Designing a minibinder against a DUF2642 domain

An exposed strand edge poses two chemical problems at once: its backbone needs hydrogen-bond partners, while the nonpolar side chains around it need cover from water. Such a site, lined with valine, leucine, proline and tyrosine, lies on our target, a DUF2642 domain-containing protein from Bacillota. Nothing here is measured; every structure and outcome is computed.

Target sequence: MAVIPTGASPELFALLRTNVGATVTVIPVVGSPVTGVLDSINGNLIQVTPPGAPPVYLVLNYIVQVTVETT

Starting binder, 82 residues long: SFLNDLENDPEVLSSAKIVAPGPVIIYIFKMKDGTWRVVIVRDGVERLVELGSSEQDLFNLLKEVAPDLTDDMIEVIINHFR

The binder's first strand runs along this edge. The backbone of Lys17 hydrogen-bonds to target Pro55 and Tyr57, and that of Val19 to target Tyr57. The following loop meets target Val30, Val59 and Tyr62, while the third helix covers the area around target Leu45. Residues belong to the binder unless marked as the target's. Each variant is made from, and compared with, the best design so far, called the working design.

Problem: What happens with I18L and V19W in the first strand, plus V76T in the third helix?

Solution: Computed binding goes down. Trp19 extends valine's contacts to target Val30, Gly31, Val56 and Tyr62, Leu18 rests more fully on target Tyr57, and Thr76 trades packing for a hydrogen bond to target Asn42. These added contacts do not explain the loss.

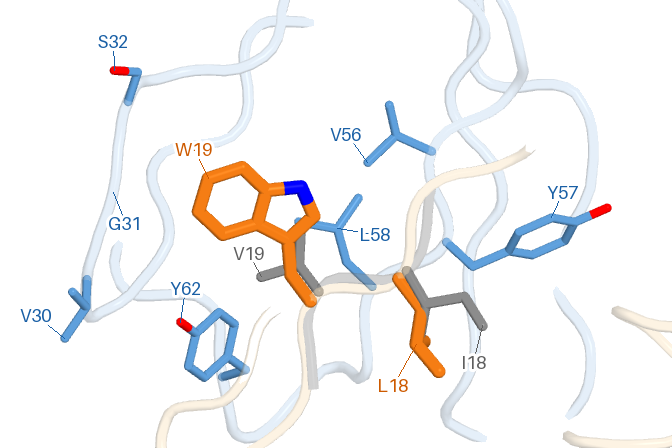
V19W and I18L near target Val30, Tyr57 and Tyr62, with old side chains gray, new ones orange and target residues blue. Dashes in these pictures mark polar contacts in a single prediction; the discussion ignores those that don't recur across predictions.

Problem: How does S15L, early in the first strand, fare?

Solution: It is predicted to diminish binding. Serine and leucine both lie against target Pro54, so the extra bulk finds no new partner and may leave nonpolar surface exposed.

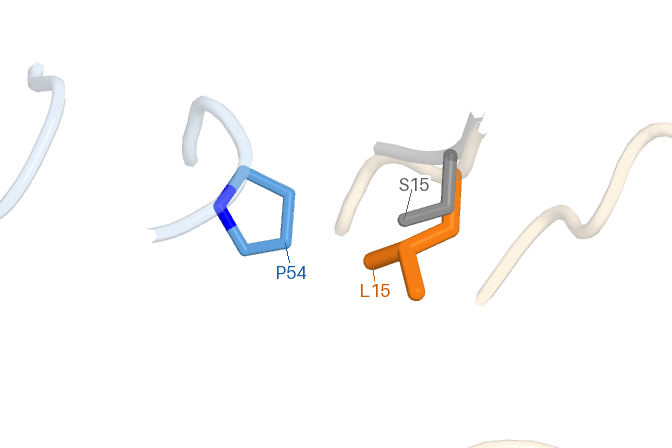
S15L beside target Pro54.

Problem: What follows from the strand replacements K17E and V19K?

Solution: The pair is predicted to be neutral and is not kept. Glu17 preserves lysine's contacts. Lys19 goes beyond valine to reach target Val34, Val56 and Tyr62, presumably using its long hydrocarbon stem, and adds a backbone hydrogen bond to target Val59. Placing a charge in this nonpolar patch may offset those gains.

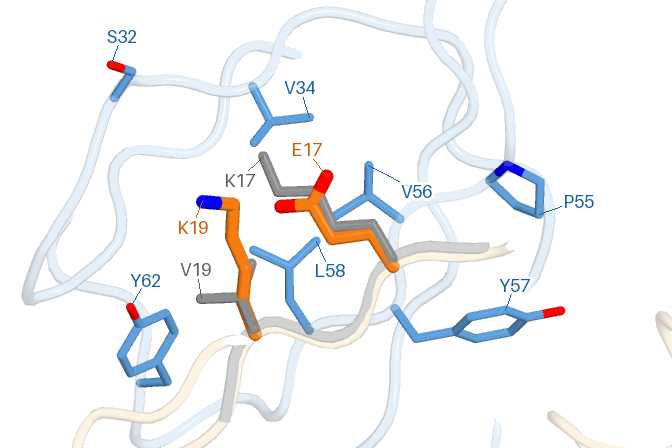
V19K and K17E with target Val34, Val56 and Tyr62.

Problem: What do A20F in the loop and M73Q and I77W in the third helix do?

Solution: Computed binding goes down steeply, and the binder cannot be placed reliably. Met73 and Ile77 normally cover target Leu45, while Ala20 grazes target Val59. Crowding by the new rings or added polarity at position 73 could be responsible.

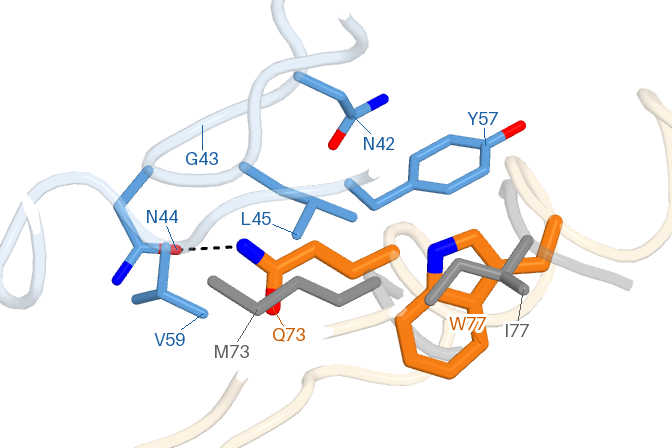
M73Q and I77W with target Asn44, Leu45 and Tyr57.

Problem: How do K17Y in the strand and V76Q in the helix compare with the working design?

Solution: Together they are predicted to be strongly deleterious. Tyr17 retains the strand pairing and Gln76 adds a hydrogen bond to target Asn42, while Pro21 loses contact with target Val59. Such modest changes leave the size of the drop unexplained.

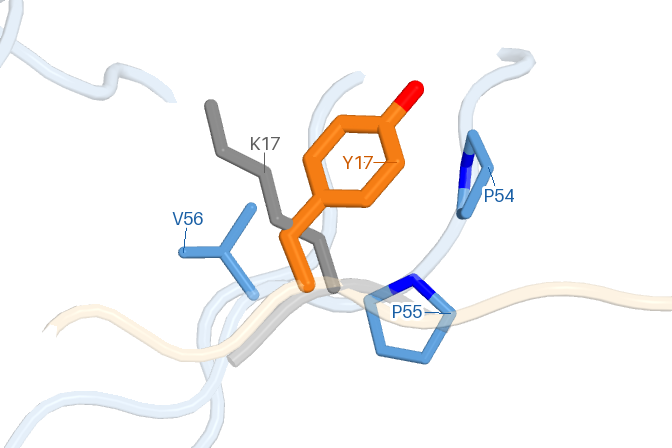
K17Y beside target Pro54, Pro55 and Val56.

Problem: What is the effect of L69Q, in the loop before the third helix?

Solution: It is predicted to diminish binding greatly, leaving no dependable model of the complex. Leu69 only brushes target Val59, so its main job may be to support the binder's own fold, which a polar amide could unsettle.

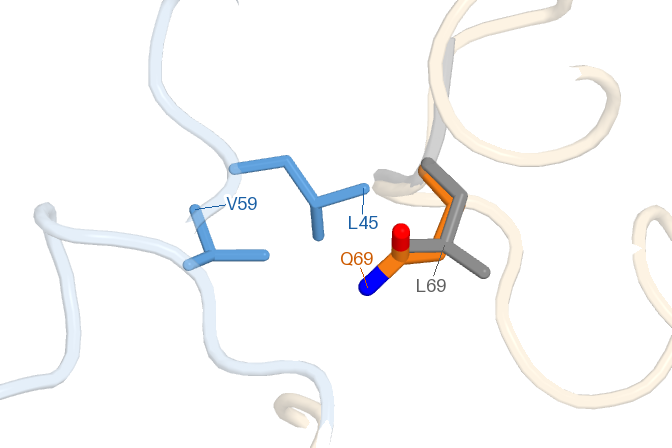
L69Q with target Leu45 and Val59.

Problem: What comes of S15A and V19Y in the strand, with G22P in the loop?

Solution: The combination is predicted to boost binding and replaces the start as the working design. Tyr19 keeps valine's contacts with target Pro28 and Leu58, adds target Val34, Val56 and Tyr62, and forms a backbone hydrogen bond to target Val59. Ala15 stays on target Pro54, and Pro22 lightly touches target Tyr62, where glycine has no steady partner. Wider nonpolar coverage and a stiffer loop are both plausible reasons, but this variant cannot separate them.

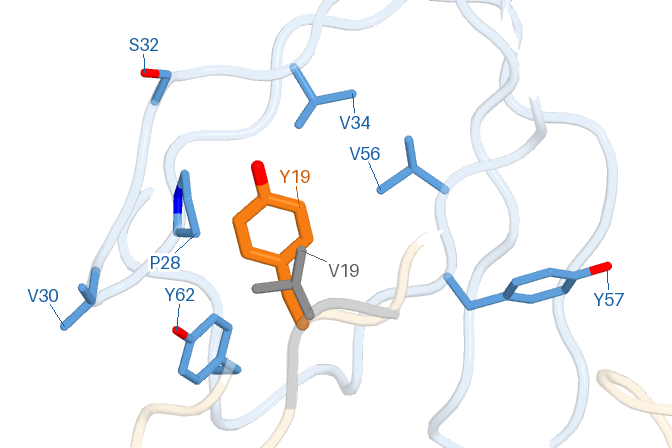
V19Y among target Pro28, Val34, Val56 and Tyr62.

Problem: With three consecutive prolines now in the loop, what does P21A do?

Solution: Computed binding goes up, and Ala21 is carried forward. It keeps proline's contact with target Tyr62 but gives up target Val59. Pro22 settles on target Val29 and Val30 as Pro23 lifts away, and Tyr19 exchanges its backbone bond to target Val59 for a hydrogen bond to the backbone of target Ser32. Removing one rigid ring probably lets the loop fit more comfortably.

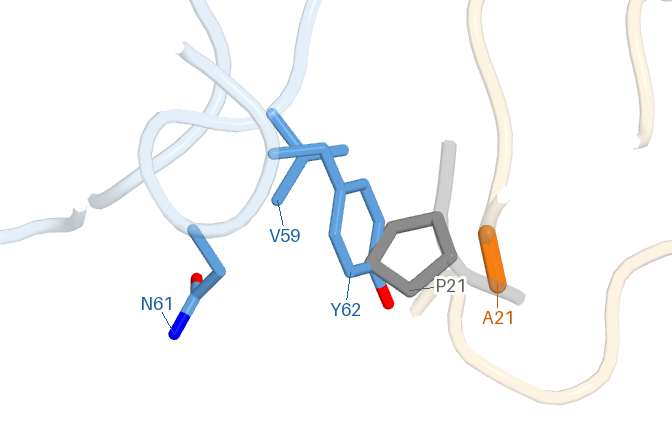
P21A near target Val59, Asn61 and Tyr62.

Problem: How does binding respond to F2Y in the first helix?

Solution: The replacement is predicted to be deleterious. Neither ring has lasting contact with the target, so the interface offers no explanation; the hydroxyl might disturb the binder's own packing.

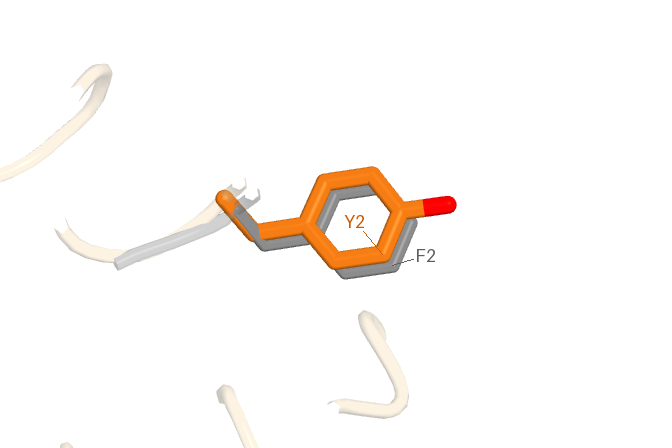
F2Y, with no target residue near enough to be drawn.

Problem: What happens when the strand takes A15S, K17R and Y19I?

Solution: Computed binding goes down sharply. Ser15 and Arg17 keep their predecessors' contacts, but Ile19 loses target Val34 and the hydrogen bond to target Ser32. Its shorter reach is a likely contributor, though the other replacements may matter too.

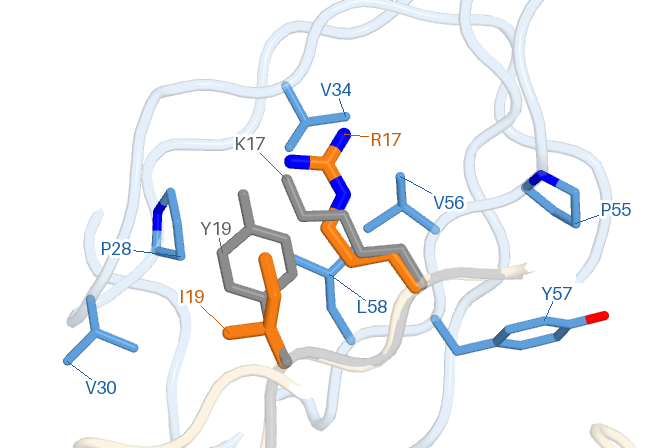
Y19I and K17R with target Pro28, Val34 and Val56.

Problem: What does the charge reversal K17E do alone?

Solution: It is predicted to diminish binding. Glutamate keeps the strand pairing and the contact with target Val56. Farther along, Tyr19 switches its hydrogen bonding from target Ser32 back to target Val59, and Pro22 leaves target Val29 and Val30, with Pro23 taking over the latter. The charge may act indirectly, through the seating of strand and loop.

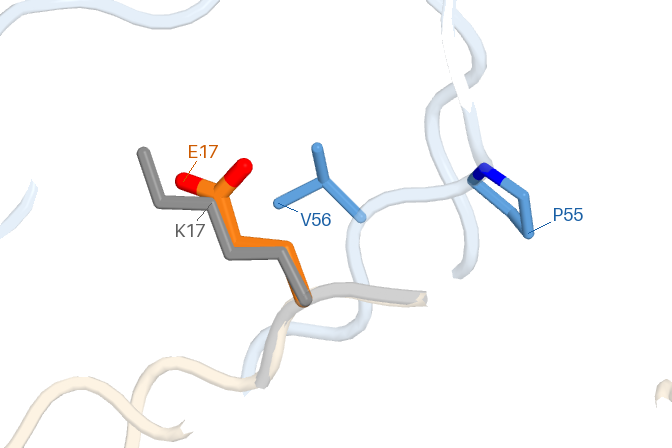
K17E beside target Pro55 and Val56.

Problem: How do A15M and I18D in the strand fare alongside M73L in the helix?

Solution: They are predicted to be highly deleterious, and no trustworthy bound arrangement emerges. In the working design, Ala15 meets target Pro54, Ile18 skims target Tyr57, and Met73 spans target Asn44, Leu45 and Val59. Aspartate, charged and poorly suited to strands, is one suspect, but its effect is not isolated.

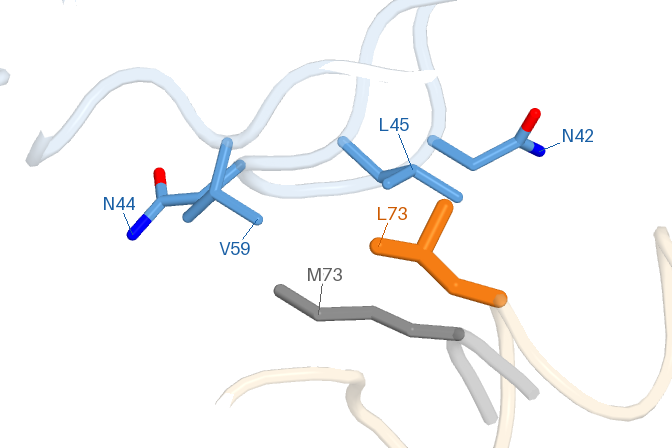
M73L, overlaid on the earlier design's pose, with target Asn44, Leu45 and Val59.

Problem: What if Y19V and A21P restore two starting residues?

Solution: Computed binding goes down a long way. Val19 regains the backbone bond to target Val59 but loses target Val34 and Ser32. Pro21 returns to target Val59, while Pro22 comes off target Val29, Val30 and Tyr62. This supports the value of Tyr19 and Ala21 as a pair.

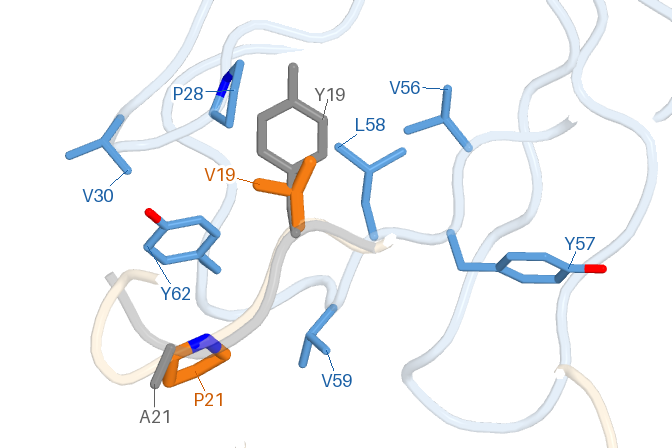
Y19V and A21P with target Pro28, Leu58, Val59 and Tyr62.

Problem: What results from K17V in the strand and H80M in the third helix?

Solution: The pair is predicted to diminish binding. Val17 keeps lysine's partners and Met80, like histidine, rests on target Pro55. Tyr19 loses its hydrogen bond to target Ser32, but that alone is thin evidence for a cause.

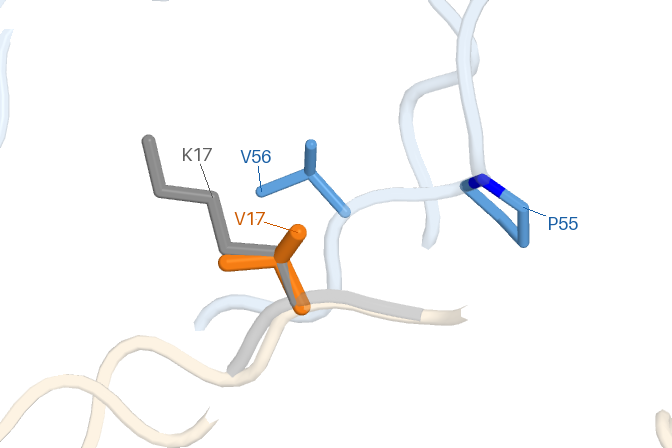
K17V next to target Pro55 and Val56.

Problem: What does K17E do when joined by E50K in the fourth strand?

Solution: This variant is predicted to be beneficial and becomes the working design. Position 17 keeps its contacts, and position 50 has no steady target partner before or after. Tyr19 bonds to target Val59 instead of target Ser32, Ala21 leaves target Tyr62, and Met73 leaves target Val59. Since K17E alone is unfavorable, Lys50 changes its effect, perhaps by rebalancing charge within the binder.

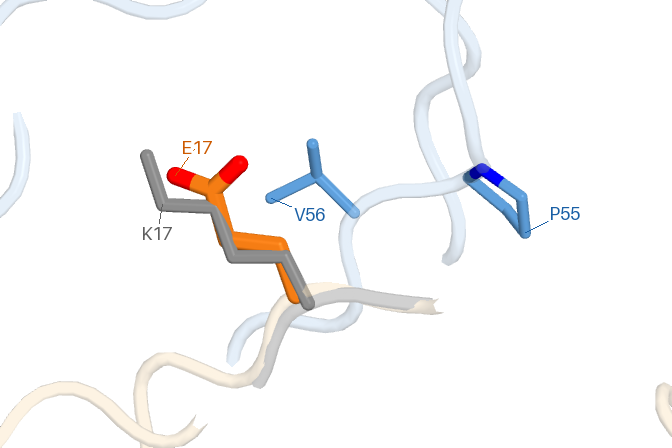
K17E with target Pro55 and Val56.

Problem: Where do E17I and Y19W in the strand, with P23E in the loop, lead?

Solution: They are predicted to diminish binding severely. Ile17 keeps glutamate's contacts, and Trp19 gains target Gly31 but loses the backbone bond to target Val59. Glu23 gives up proline's hold on target Val30, and Asp68 stops packing against target Tyr62. An oversized ring or a charge near nonpolar surface could contribute.

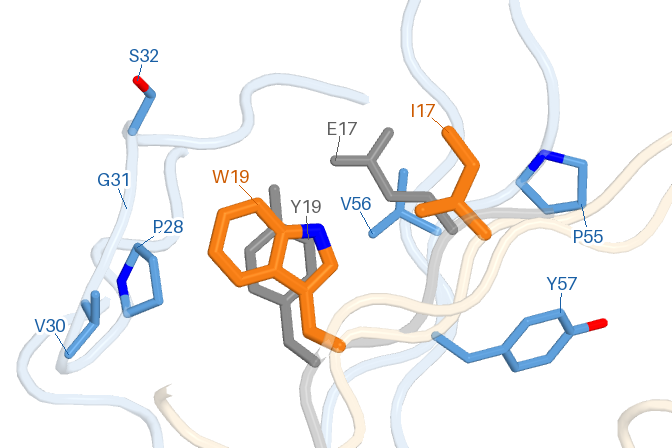
Y19W and E17I with target Pro28, Gly31 and Val56.

Problem: What is the consequence of A20V, just after the first strand?

Solution: Computed binding goes down markedly. Alanine only grazes target Val59 and Tyr62, whereas valine presses on the former. Despite some gains nearby, Pro22 loses target Val30 and Tyr62, and Asp68 loses its hydrogen bond to that tyrosine. The branched side chain may wedge the loop out of place.

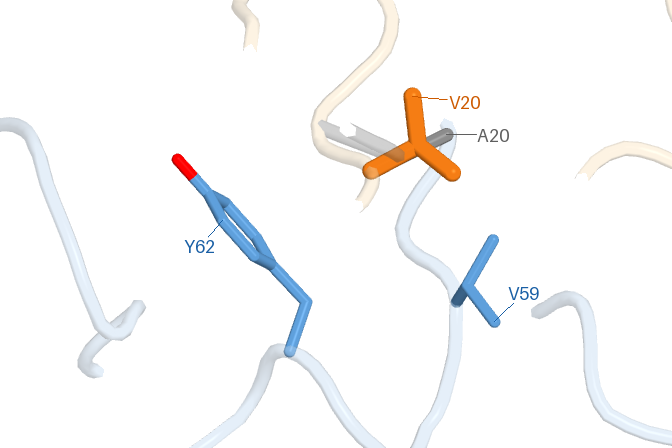
A20V near target Val59 and Tyr62.

Problem: With Lys50 in place, what does E17K do?

Solution: The reversal is predicted to be deleterious, although the contacts are unchanged. Glu17 and Lys50 together therefore outperform either replacement alone, consistent with an electrostatic link between the positions.

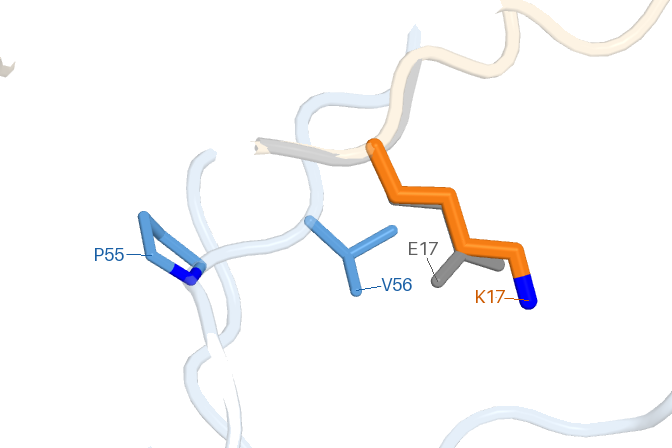
E17K beside target Pro55 and Val56.

Problem: How does the nonpolar replacement E17L fare?

Solution: It is predicted to diminish binding greatly. Leucine makes the same backbone bonds and also touches target Val56, so the contacts give no reason. As with the preceding variant, losing the negative charge may matter when Lys50 is present.

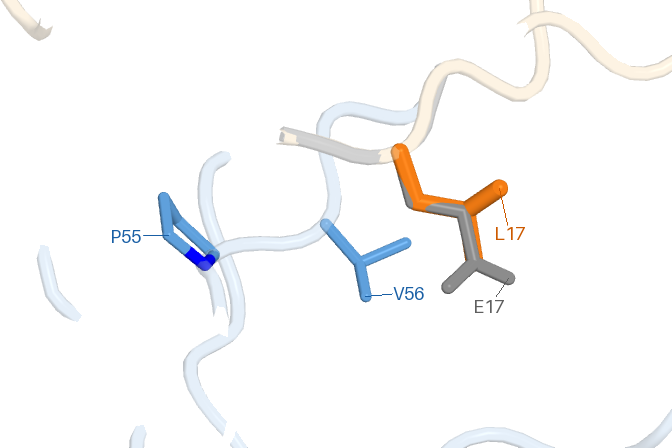
E17L alongside target Pro55 and Val56.

The best design overall carries S15A, K17E, V19Y, P21A, G22P and E50K. Its predicted binding is far better than that of the start, and its interface is modelled with confidence.

Final sequence: SFLNDLENDPEVLSAAEIYAAPPVIIYIFKMKDGTWRVVIVRDGVERLVKLGSSEQDLFNLLKEVAPDLTDDMIEVIINHFR

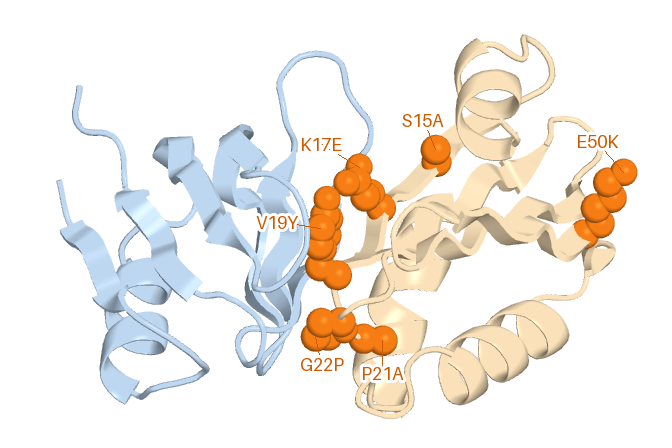
The whole final complex, with the target pale blue, the binder pale orange and side chains that differ from the start as orange spheres.

The predictions favor a binder strand that pairs with the target's edge, using the backbones of positions 17 and 19 to bond to target Pro55, Tyr57 and Val59. At 19 they favor tyrosine, which covers target Pro28, Val34, Val56 and Leu58. Variants introducing tryptophan, isoleucine or valine there do worse, though each carries other replacements. Position 17 is best chosen together with position 50, as glutamate with lysine.

Around the strand, the favored side chains are small: alanine at 15 against target Pro54, at 16 against target Tyr57, and at 20 and 21 in the loop. Prolines at 22 and 23 then cover target Val30, and Asp68 hydrogen-bonds to target Tyr62. On the helix, nonpolar Met73, Val76 and Ile77 surround target Leu45 while His80 meets target Pro55, and no variant altering them improves computed binding.

The predictions argue against leucine at 15 or 17, valine at 20, glutamine at 69 and tyrosine at 2. They also caution against judging a design by added contacts alone, since residues with little or no target contact can change the outcome.